# Fitting a helical minibinder to a surface of strands and loops

A protein surface that mixes aromatic rings with hydroxyls, amides and charged groups poses a double problem: a partner must cover the rings while compensating the polar groups for the water it displaces. Here that surface belongs to an SD-repeat containing protein B domain-containing protein from the FCB group, and the partner is a 90-residue minibinder. All structures and binding effects described here are computed predictions rather than measurements.

Target sequence: MNSGPSFGGTASIDGGVSVDASPWPGLAGWCVELSGPVSATAVTDASGAYLFFGLPAGTYTVCETVQPGWHQTFPTSGPTCATGFGWTTTLLEGRGNSYIDFWNLTP

Starting binder: GLSEEDLRLITPVATYAEQALDELEENGASDSSEVVARVRESLGEERWERLKARVVEEAKKGDPLAEAILAFFESGEADFAEVRRRLEAR

Backbone model:
């Protein structure tokens, strides 16, 4: 488990990495990278979920690392990550920004 | 009502839109139509059109969540507290 450090604040970010097809099964073992006032990395759990907590307020970029043999299908725009697009999200103290999600397909 | 697939498509879009609106209000708010454009761009045109059609259909049936989402799509006005509450109750 690599959810990153939890210091300096009271805000959080969470979401999931999943297959882009109903019922959106989670993709375990995928890396999600956070950058902004602090930087951190998380690895998705068995359900494809990730969490960063204890974050200071500020504007963050969230990226996934798309694994070999997959391609990202959502988001289709936003900040450019090393593999695909990501999210820009602004945290206020004590707020949790949820459902910062990534969808992927494989042939 | 809106299906699980519809809600899956709406959830990250609604969260992104609400976050963007908070940002605009805090910074002296620009045009709310920009937020709608960001949501559309993030989702992609095909999924945007499908979602919008589903939302319109369910709003005609009186679904309060669909009505709130439709108001957001058409005017940039929305009660995202209702959207969030329904999503959290799932």
């Amino acid at each position: 488990m690599n959810s990153g450090p939890s210091f300096g604040g009271t805000a959080s970010i969470d979401g999931g990495v999943s297959v882009d097809a109903s019922p959106w099964p989670g993709l375990a073992g995928w890396c999600v990278e956070l950058s902004g006032p602090v930087s951190a990395t998380a690895v998705t759990d068995a359900s494809g979920a990730y969490l960063f907590f204890g974050l200071p307020a500020g504007t963050y970029t969230v990226c996934e690392t798309v694994q070999p043999g997959w391609h990202q299908t959502f988001p289709t725009s936003g900040p450019t990550c090393a593999t695909g697009f990501g999210w820009t999200t602004t945290l206020l103290e004590g707020r949790g920004n949820s459902y910062i999600d990534f969808w992927n397909l494989t042939p | 009502g809106l299906s699980e697939e519809d809600l899956r498509l709406i959830t990250p879009v609604a969260t992104y839109a609400e976050q963007a609106l908070d940002e605009l209000e805090e910074n002296g708010a620009s045009d709310s139509s920009e937020v709608v454009a960001r949501v559309r761009e993030s989702l992609g045109e095909e999924r945007w059109e499908r979602l919008k059609a589903r939302v319109v259909e369910e709003a005609k049936k009186g679904d309060p969540l669909a009505e709130a989402i439709l108001a957001f799509f058409e005017s940039g006005e929305a009660d995202f507290a209702e959207v969030r509450r329904r999503l959290e109750a799932r």

Each step applies one or two swaps to the baseline, the best binder so far.

## Helix 1 and the turn after helix 2

The first step combines R8Q and L9G in helix 1, and the result is expected to be a weaker binder. In the baseline, R8 rests against target W24 and L9 against target W103. The variant cannot be placed reliably. Lost cover for the tryptophans and glycine's tendency to loosen helices are both plausible causes.

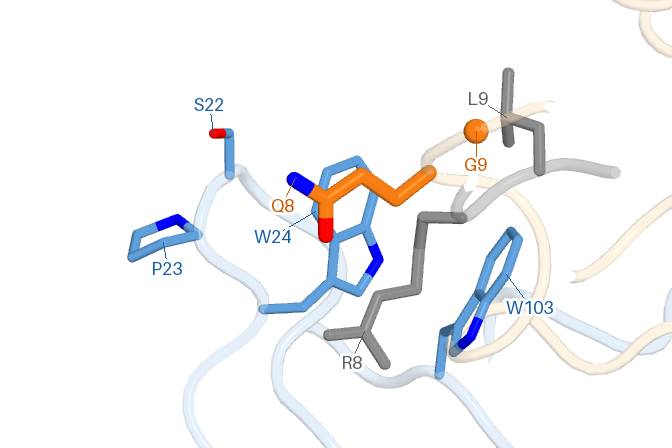
R8Q and L9G overlaid on the baseline pose, with old side chains gray, new ones orange and target residues, including W24 and W103, blue. Dashes in these pictures mark polar contacts in a single prediction; the description keeps to bonds found in a majority of the models.

G44L, in the loop after helix 2, also gives a predicted weaker binder. The glycine backbone hydrogen-bonds to target T76, whereas the leucine variant has no dependable pose. The turn may need glycine's small size or its unusual backbone freedom.

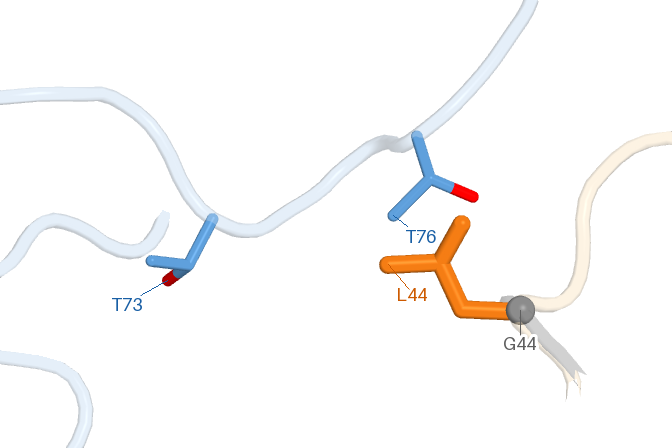
G44L laid onto the baseline pose beside target T73 and T76.

With Q19F in helix 1, a weaker binder is expected. Glutamine touches target T89 and N97 and hydrogen-bonds to the latter. A phenyl ring cannot replace that bond, which may explain the loss, although the variant's placement is uncertain.

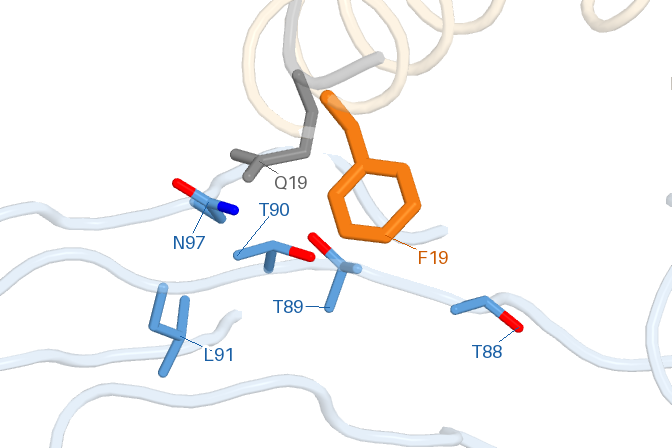
Q19F superimposed on the baseline pose near target T89 and N97.

The helix 2 swap E41L is expected to make a weaker binder. E41 has backbone hydrogen bonds with target T76 and S77, and no trustworthy pose emerges with leucine. These contacts alone do not explain the preference.

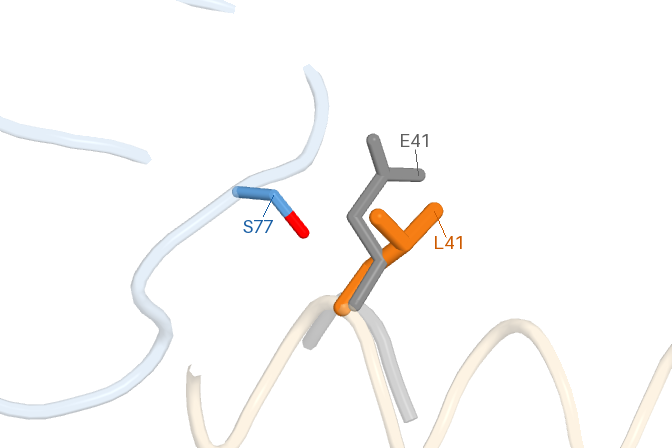
E41L next to target S77.

## Along the face of helix 1

T11R is expected to yield a stronger binder and becomes the baseline. Threonine and arginine both lie against target Y99, but arginine offers the ring a longer chain and a flat, positive guanidinium group, which may suit it better. Binder T15 also gains a hydrogen bond to the backbone of target S98.

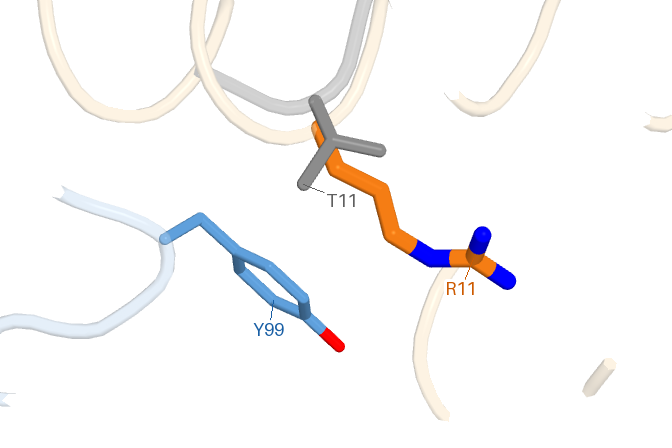
T11R alongside target Y99.

Farther along the helix, E23Q leaves predicted binding about the same and is not kept. Glutamate only grazes target T90, while glutamine meets target T88, and binder T15 gains contact with target W87. The negative charge here appears dispensable.

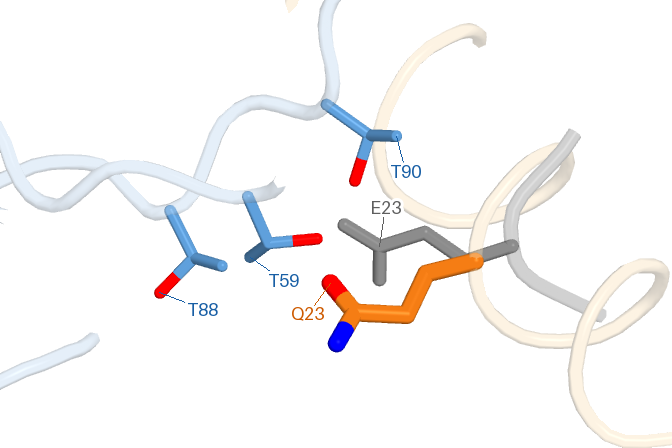
E23Q with target T59, T88 and T90.

Pairing E23Q with E41W produces what is expected to be a weaker binder. Baseline E23 skims target T90, while E41 touches target S77 and has a backbone hydrogen bond with T76. The variant's pose is unresolved. Since E23Q alone is neutral, suspicion falls on the bulky tryptophan.

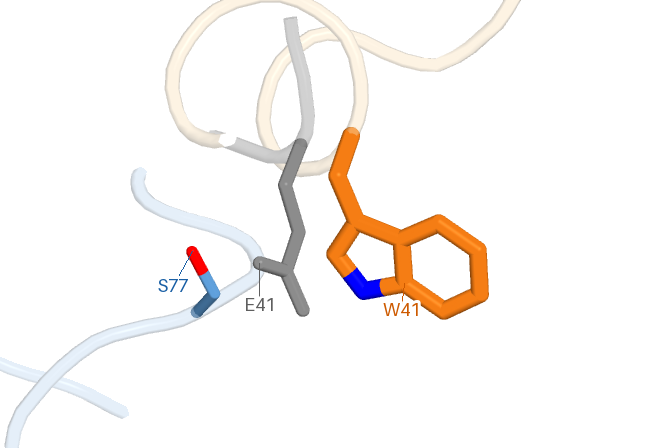
E41W overlaid on the baseline pose at target S77.

The L9Y variant is expected to be a comparable binder, so leucine stays. Either side chain contacts target W103, suggesting room for a ring. A close approach between the like charges of binder R84 and target R95 disappears, with no evident net benefit.

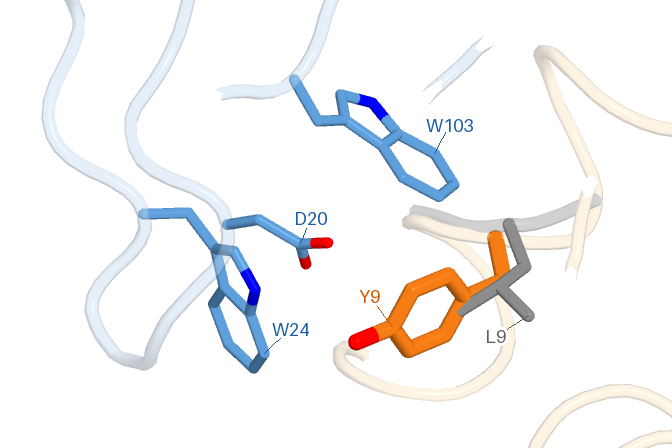
L9Y among target D20, W24 and W103.

T15P and Q19R together are expected to make a far weaker binder. In the baseline, T15 hydrogen-bonds to the backbone of target S98, and Q19 bonds to target T89 while touching N97. No convincing pose is found for the variant. Proline probably distorts the helix, but its effect cannot be separated from arginine's.

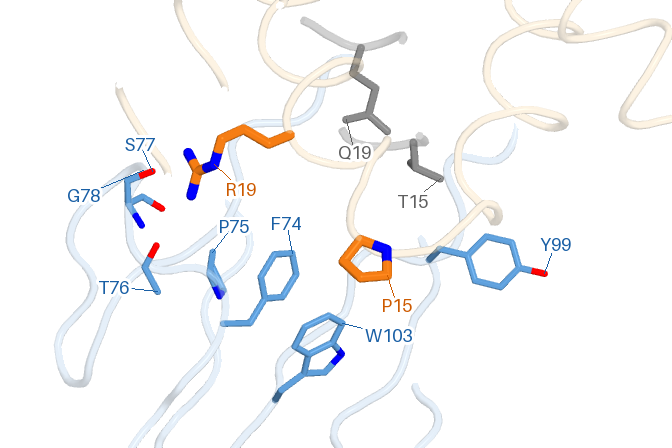
T15P and Q19R laid onto the baseline pose, with target residues including F74, Y99 and W103.

Combining P12R with Q19R gives a predicted weaker binder. Binder P12 nestles among target F74, W87, D101 and W103, of which arginine keeps only F74 and W103. Position 19 leaves target T89 and N97 for W87.

The whole binder shifts. Its R11 forms a salt bridge with target D101, its Y16 bonds to target S77 and its T15 meets target W87, but the hydrogen bonds from T15 and E41 are lost. New polar contacts evidently need not add up to a better fit.

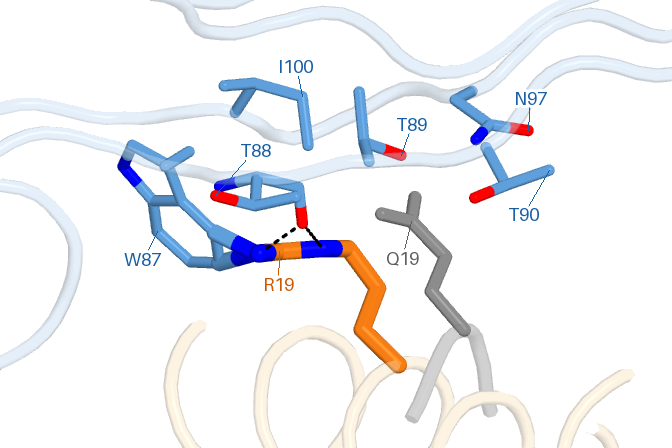
Q19R near target W87, T89 and N97.

## The end of helix 2 and the target loop

S42L is expected to give a far stronger binder and is carried forward. Serine holds target T76 through backbone hydrogen bonds. Leucine preserves them, adds one to target S77 and settles against target F74, P75 and W87. The likely benefit is burial of a nonpolar patch that serine is too small and polar to cover.

Helix 1 adjusts too: E4 reaches target W24, and R8 gains target W103 and a hydrogen bond to S18. Binder P12 gives up target D101 and W103.

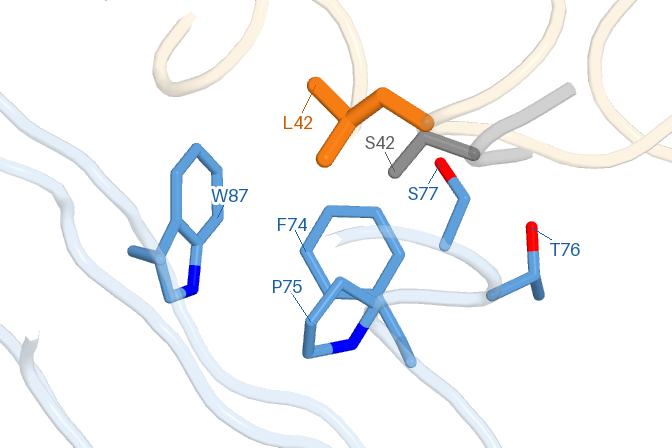
S42L with target F74, P75, T76, S77 and W87.

Trimming that side chain with L42A leaves a predicted weaker binder. Alanine retains the backbone bonds to target T76 and S77 but loses F74, P75 and W87, and binder P12 moves back toward target D101 and W103. Because the bonds survive, this comparison points to leucine's nonpolar bulk as its advantage.

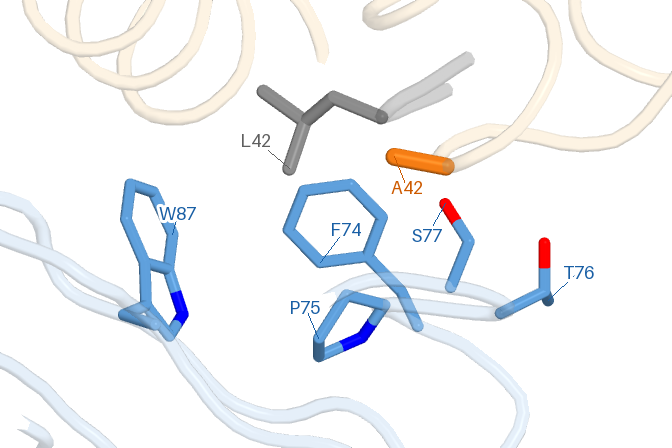
L42A beside target residues F74 to S77 and W87.

## The tryptophan patch and the polar margins

Back in helix 1, L9I is expected to produce a weaker binder. Isoleucine still touches target W103, but binder R8 loses that ring and binder E4 loses target W24. Given the earlier tolerance of tyrosine, the trouble may be branching close to the backbone, which could nudge neighbouring residues out of place.

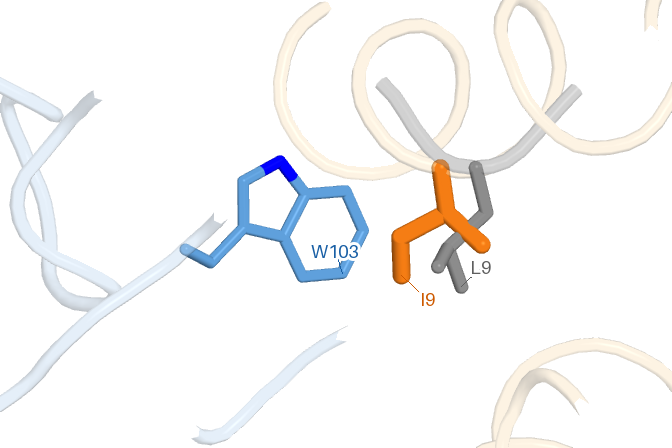
L9I against target W103.

A weaker binder is also expected from E5D with E41Y. The shorter acid at position 5 keeps its contact with target W24. Tyrosine keeps the backbone bond to target T76 but merely touches S77, and binder L42 loses both its bond to target S77 and its contact with W87. Disturbance around leucine is a plausible cost, though neither swap is tested alone.

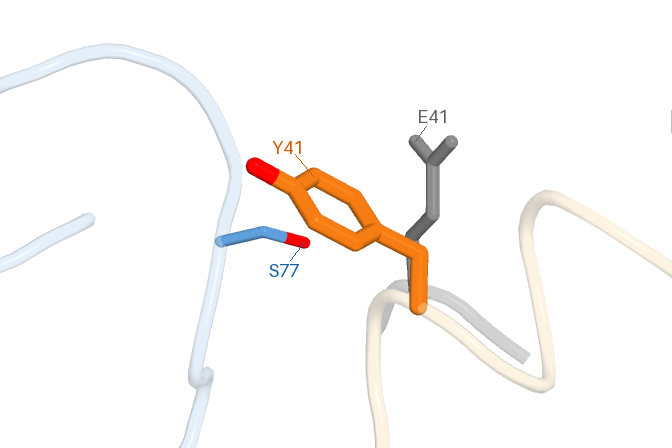
E41Y beside target S77.

Q19L makes for a predicted weaker binder. Leucine fits against target T89 and N97, but glutamine's hydrogen bond to N97 is gone. With no other contacts changing, and phenylalanine also disfavoured, this polar patch seems to want a hydrogen-bonding partner.

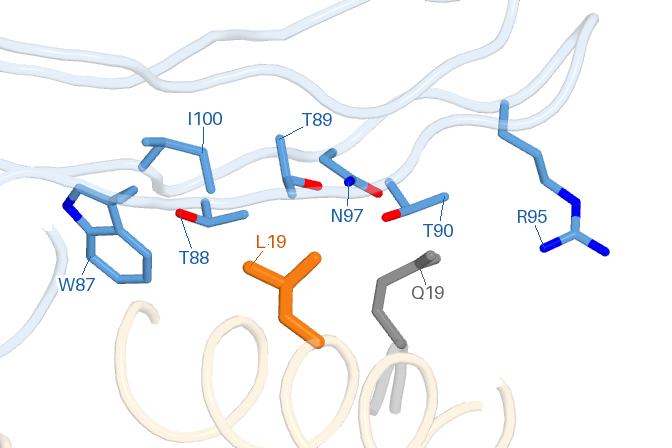
Q19L amid target residues including T89, R95 and N97.

The double swap Q19A and L42E is expected to be a weaker binder. Alanine loses the bond to target N97 and only brushes T88. Glutamate hydrogen-bonds to target T76 and S77 and still meets F74 and P75, but no longer W87. The pose shifts, and binder R8 lets go of target S18 and W103. Either removing the amide or placing a charge on a nonpolar patch could outweigh the new bonds.

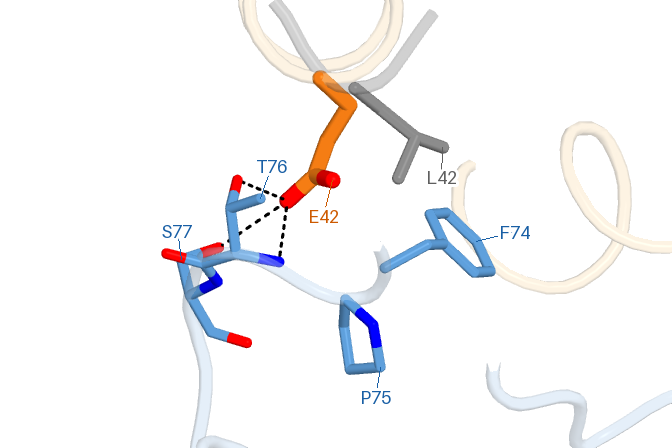
L42E near target F74 to S77, with the old binder laid onto the new pose.

Reversing a charge in helix 1 with R8E is expected to give a far weaker binder. Arginine spans target W24 and W103 and donates a hydrogen bond to S18, while the glutamate variant has no reliable placement. Electron-rich tryptophan faces generally favour cations over anions, a likely reason for the large effect.

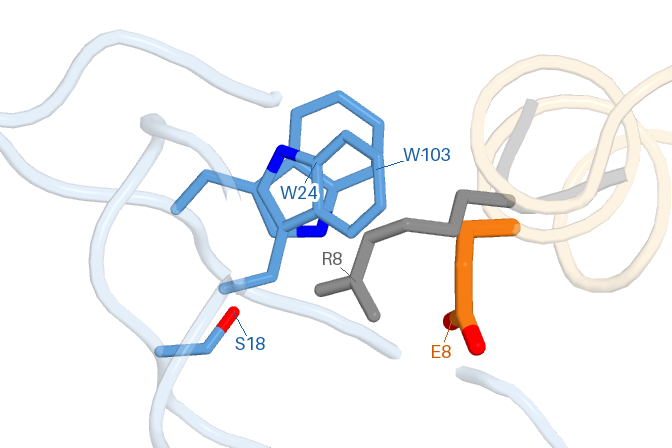
R8E superimposed on the baseline pose with target S18, W24 and W103.

For R8D, the prediction is likewise a far weaker binder. Aspartate still touches target W24 but reaches neither S18 nor W103. Elsewhere, binder E4 loses target W24, binder P12 loses target Y99, and binder L42 loses its bond to target S77. Together, the two acids suggest that arginine's reach and charge help seat the interface.

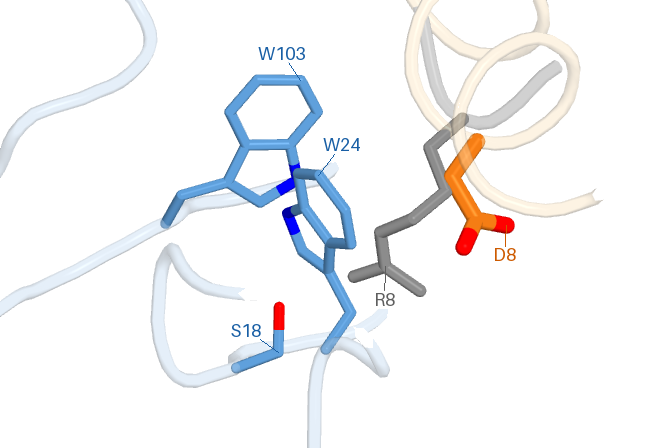
R8D with target S18, W24 and W103.

Making T15A and E41R together is expected to give a stronger binder, and both enter the baseline. Position 15 trades its contact with target N97 and its bond to the S98 backbone for contact with Y99. R41 keeps the backbone bonds to target T76 and S77, binder L43 adds one to T76, and binder P12 loses target W87. Alanine's preference for helices may help, as may a better-seated end of helix 2, but the credit cannot be divided.

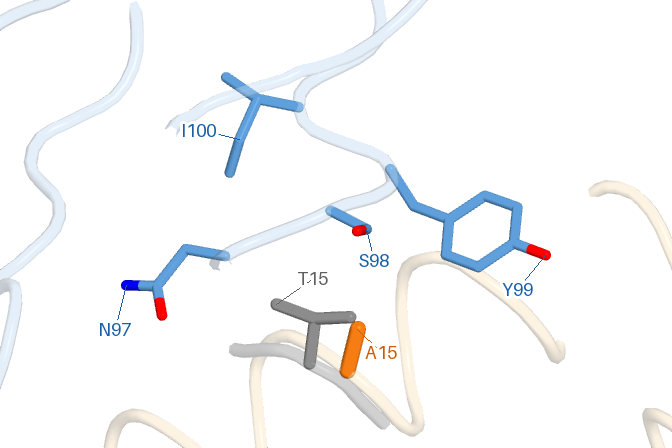
T15A near target N97, S98, Y99 and I100.

## The assembled interface

The best design overall carries T11R, T15A, E41R and S42L. It is expected to be a far stronger binder than the starting design, and its interface is modelled with confidence.

Final binder: GLSEEDLRLIRPVAAYAEQALDELEENGASDSSEVVARVRRLLGEERWERLKARVVEEAKKGDPLAEAILAFFESGEADFAEVRRRLEAR

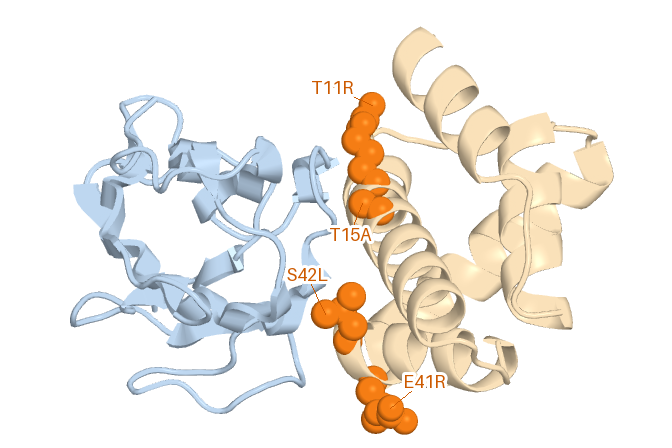
The final complex, with the target pale blue, the binder pale orange and side chains that differ from the start shown as orange spheres.

The predictions favour a binder that covers the target's aromatic groups from both helix 1 and the end of helix 2. The clearest preferences are arginine at position 8, against target W24, W103 and S18, and leucine at 42, against target F74, P75 and W87. Arginine at 11 suits target Y99, leucine or tyrosine at 9 suits target W103, and glutamine at 19 supplies hydrogen bonds to target T89 and N97. Glycine is preferred at 44, where the binder's backbone meets target T76. Alanine at 15 and arginine at 41 are supported only as a pair.

The predictions argue against acids at position 8, isoleucine at 9, nonpolar replacements at 19, large hydrophobic groups at 41, small side chains at 42 and leucine at 44. Glycine at 9, arginine at 12 or 19, proline at 15 and glutamate at 42 also look unfavourable, although that evidence comes only from double swaps.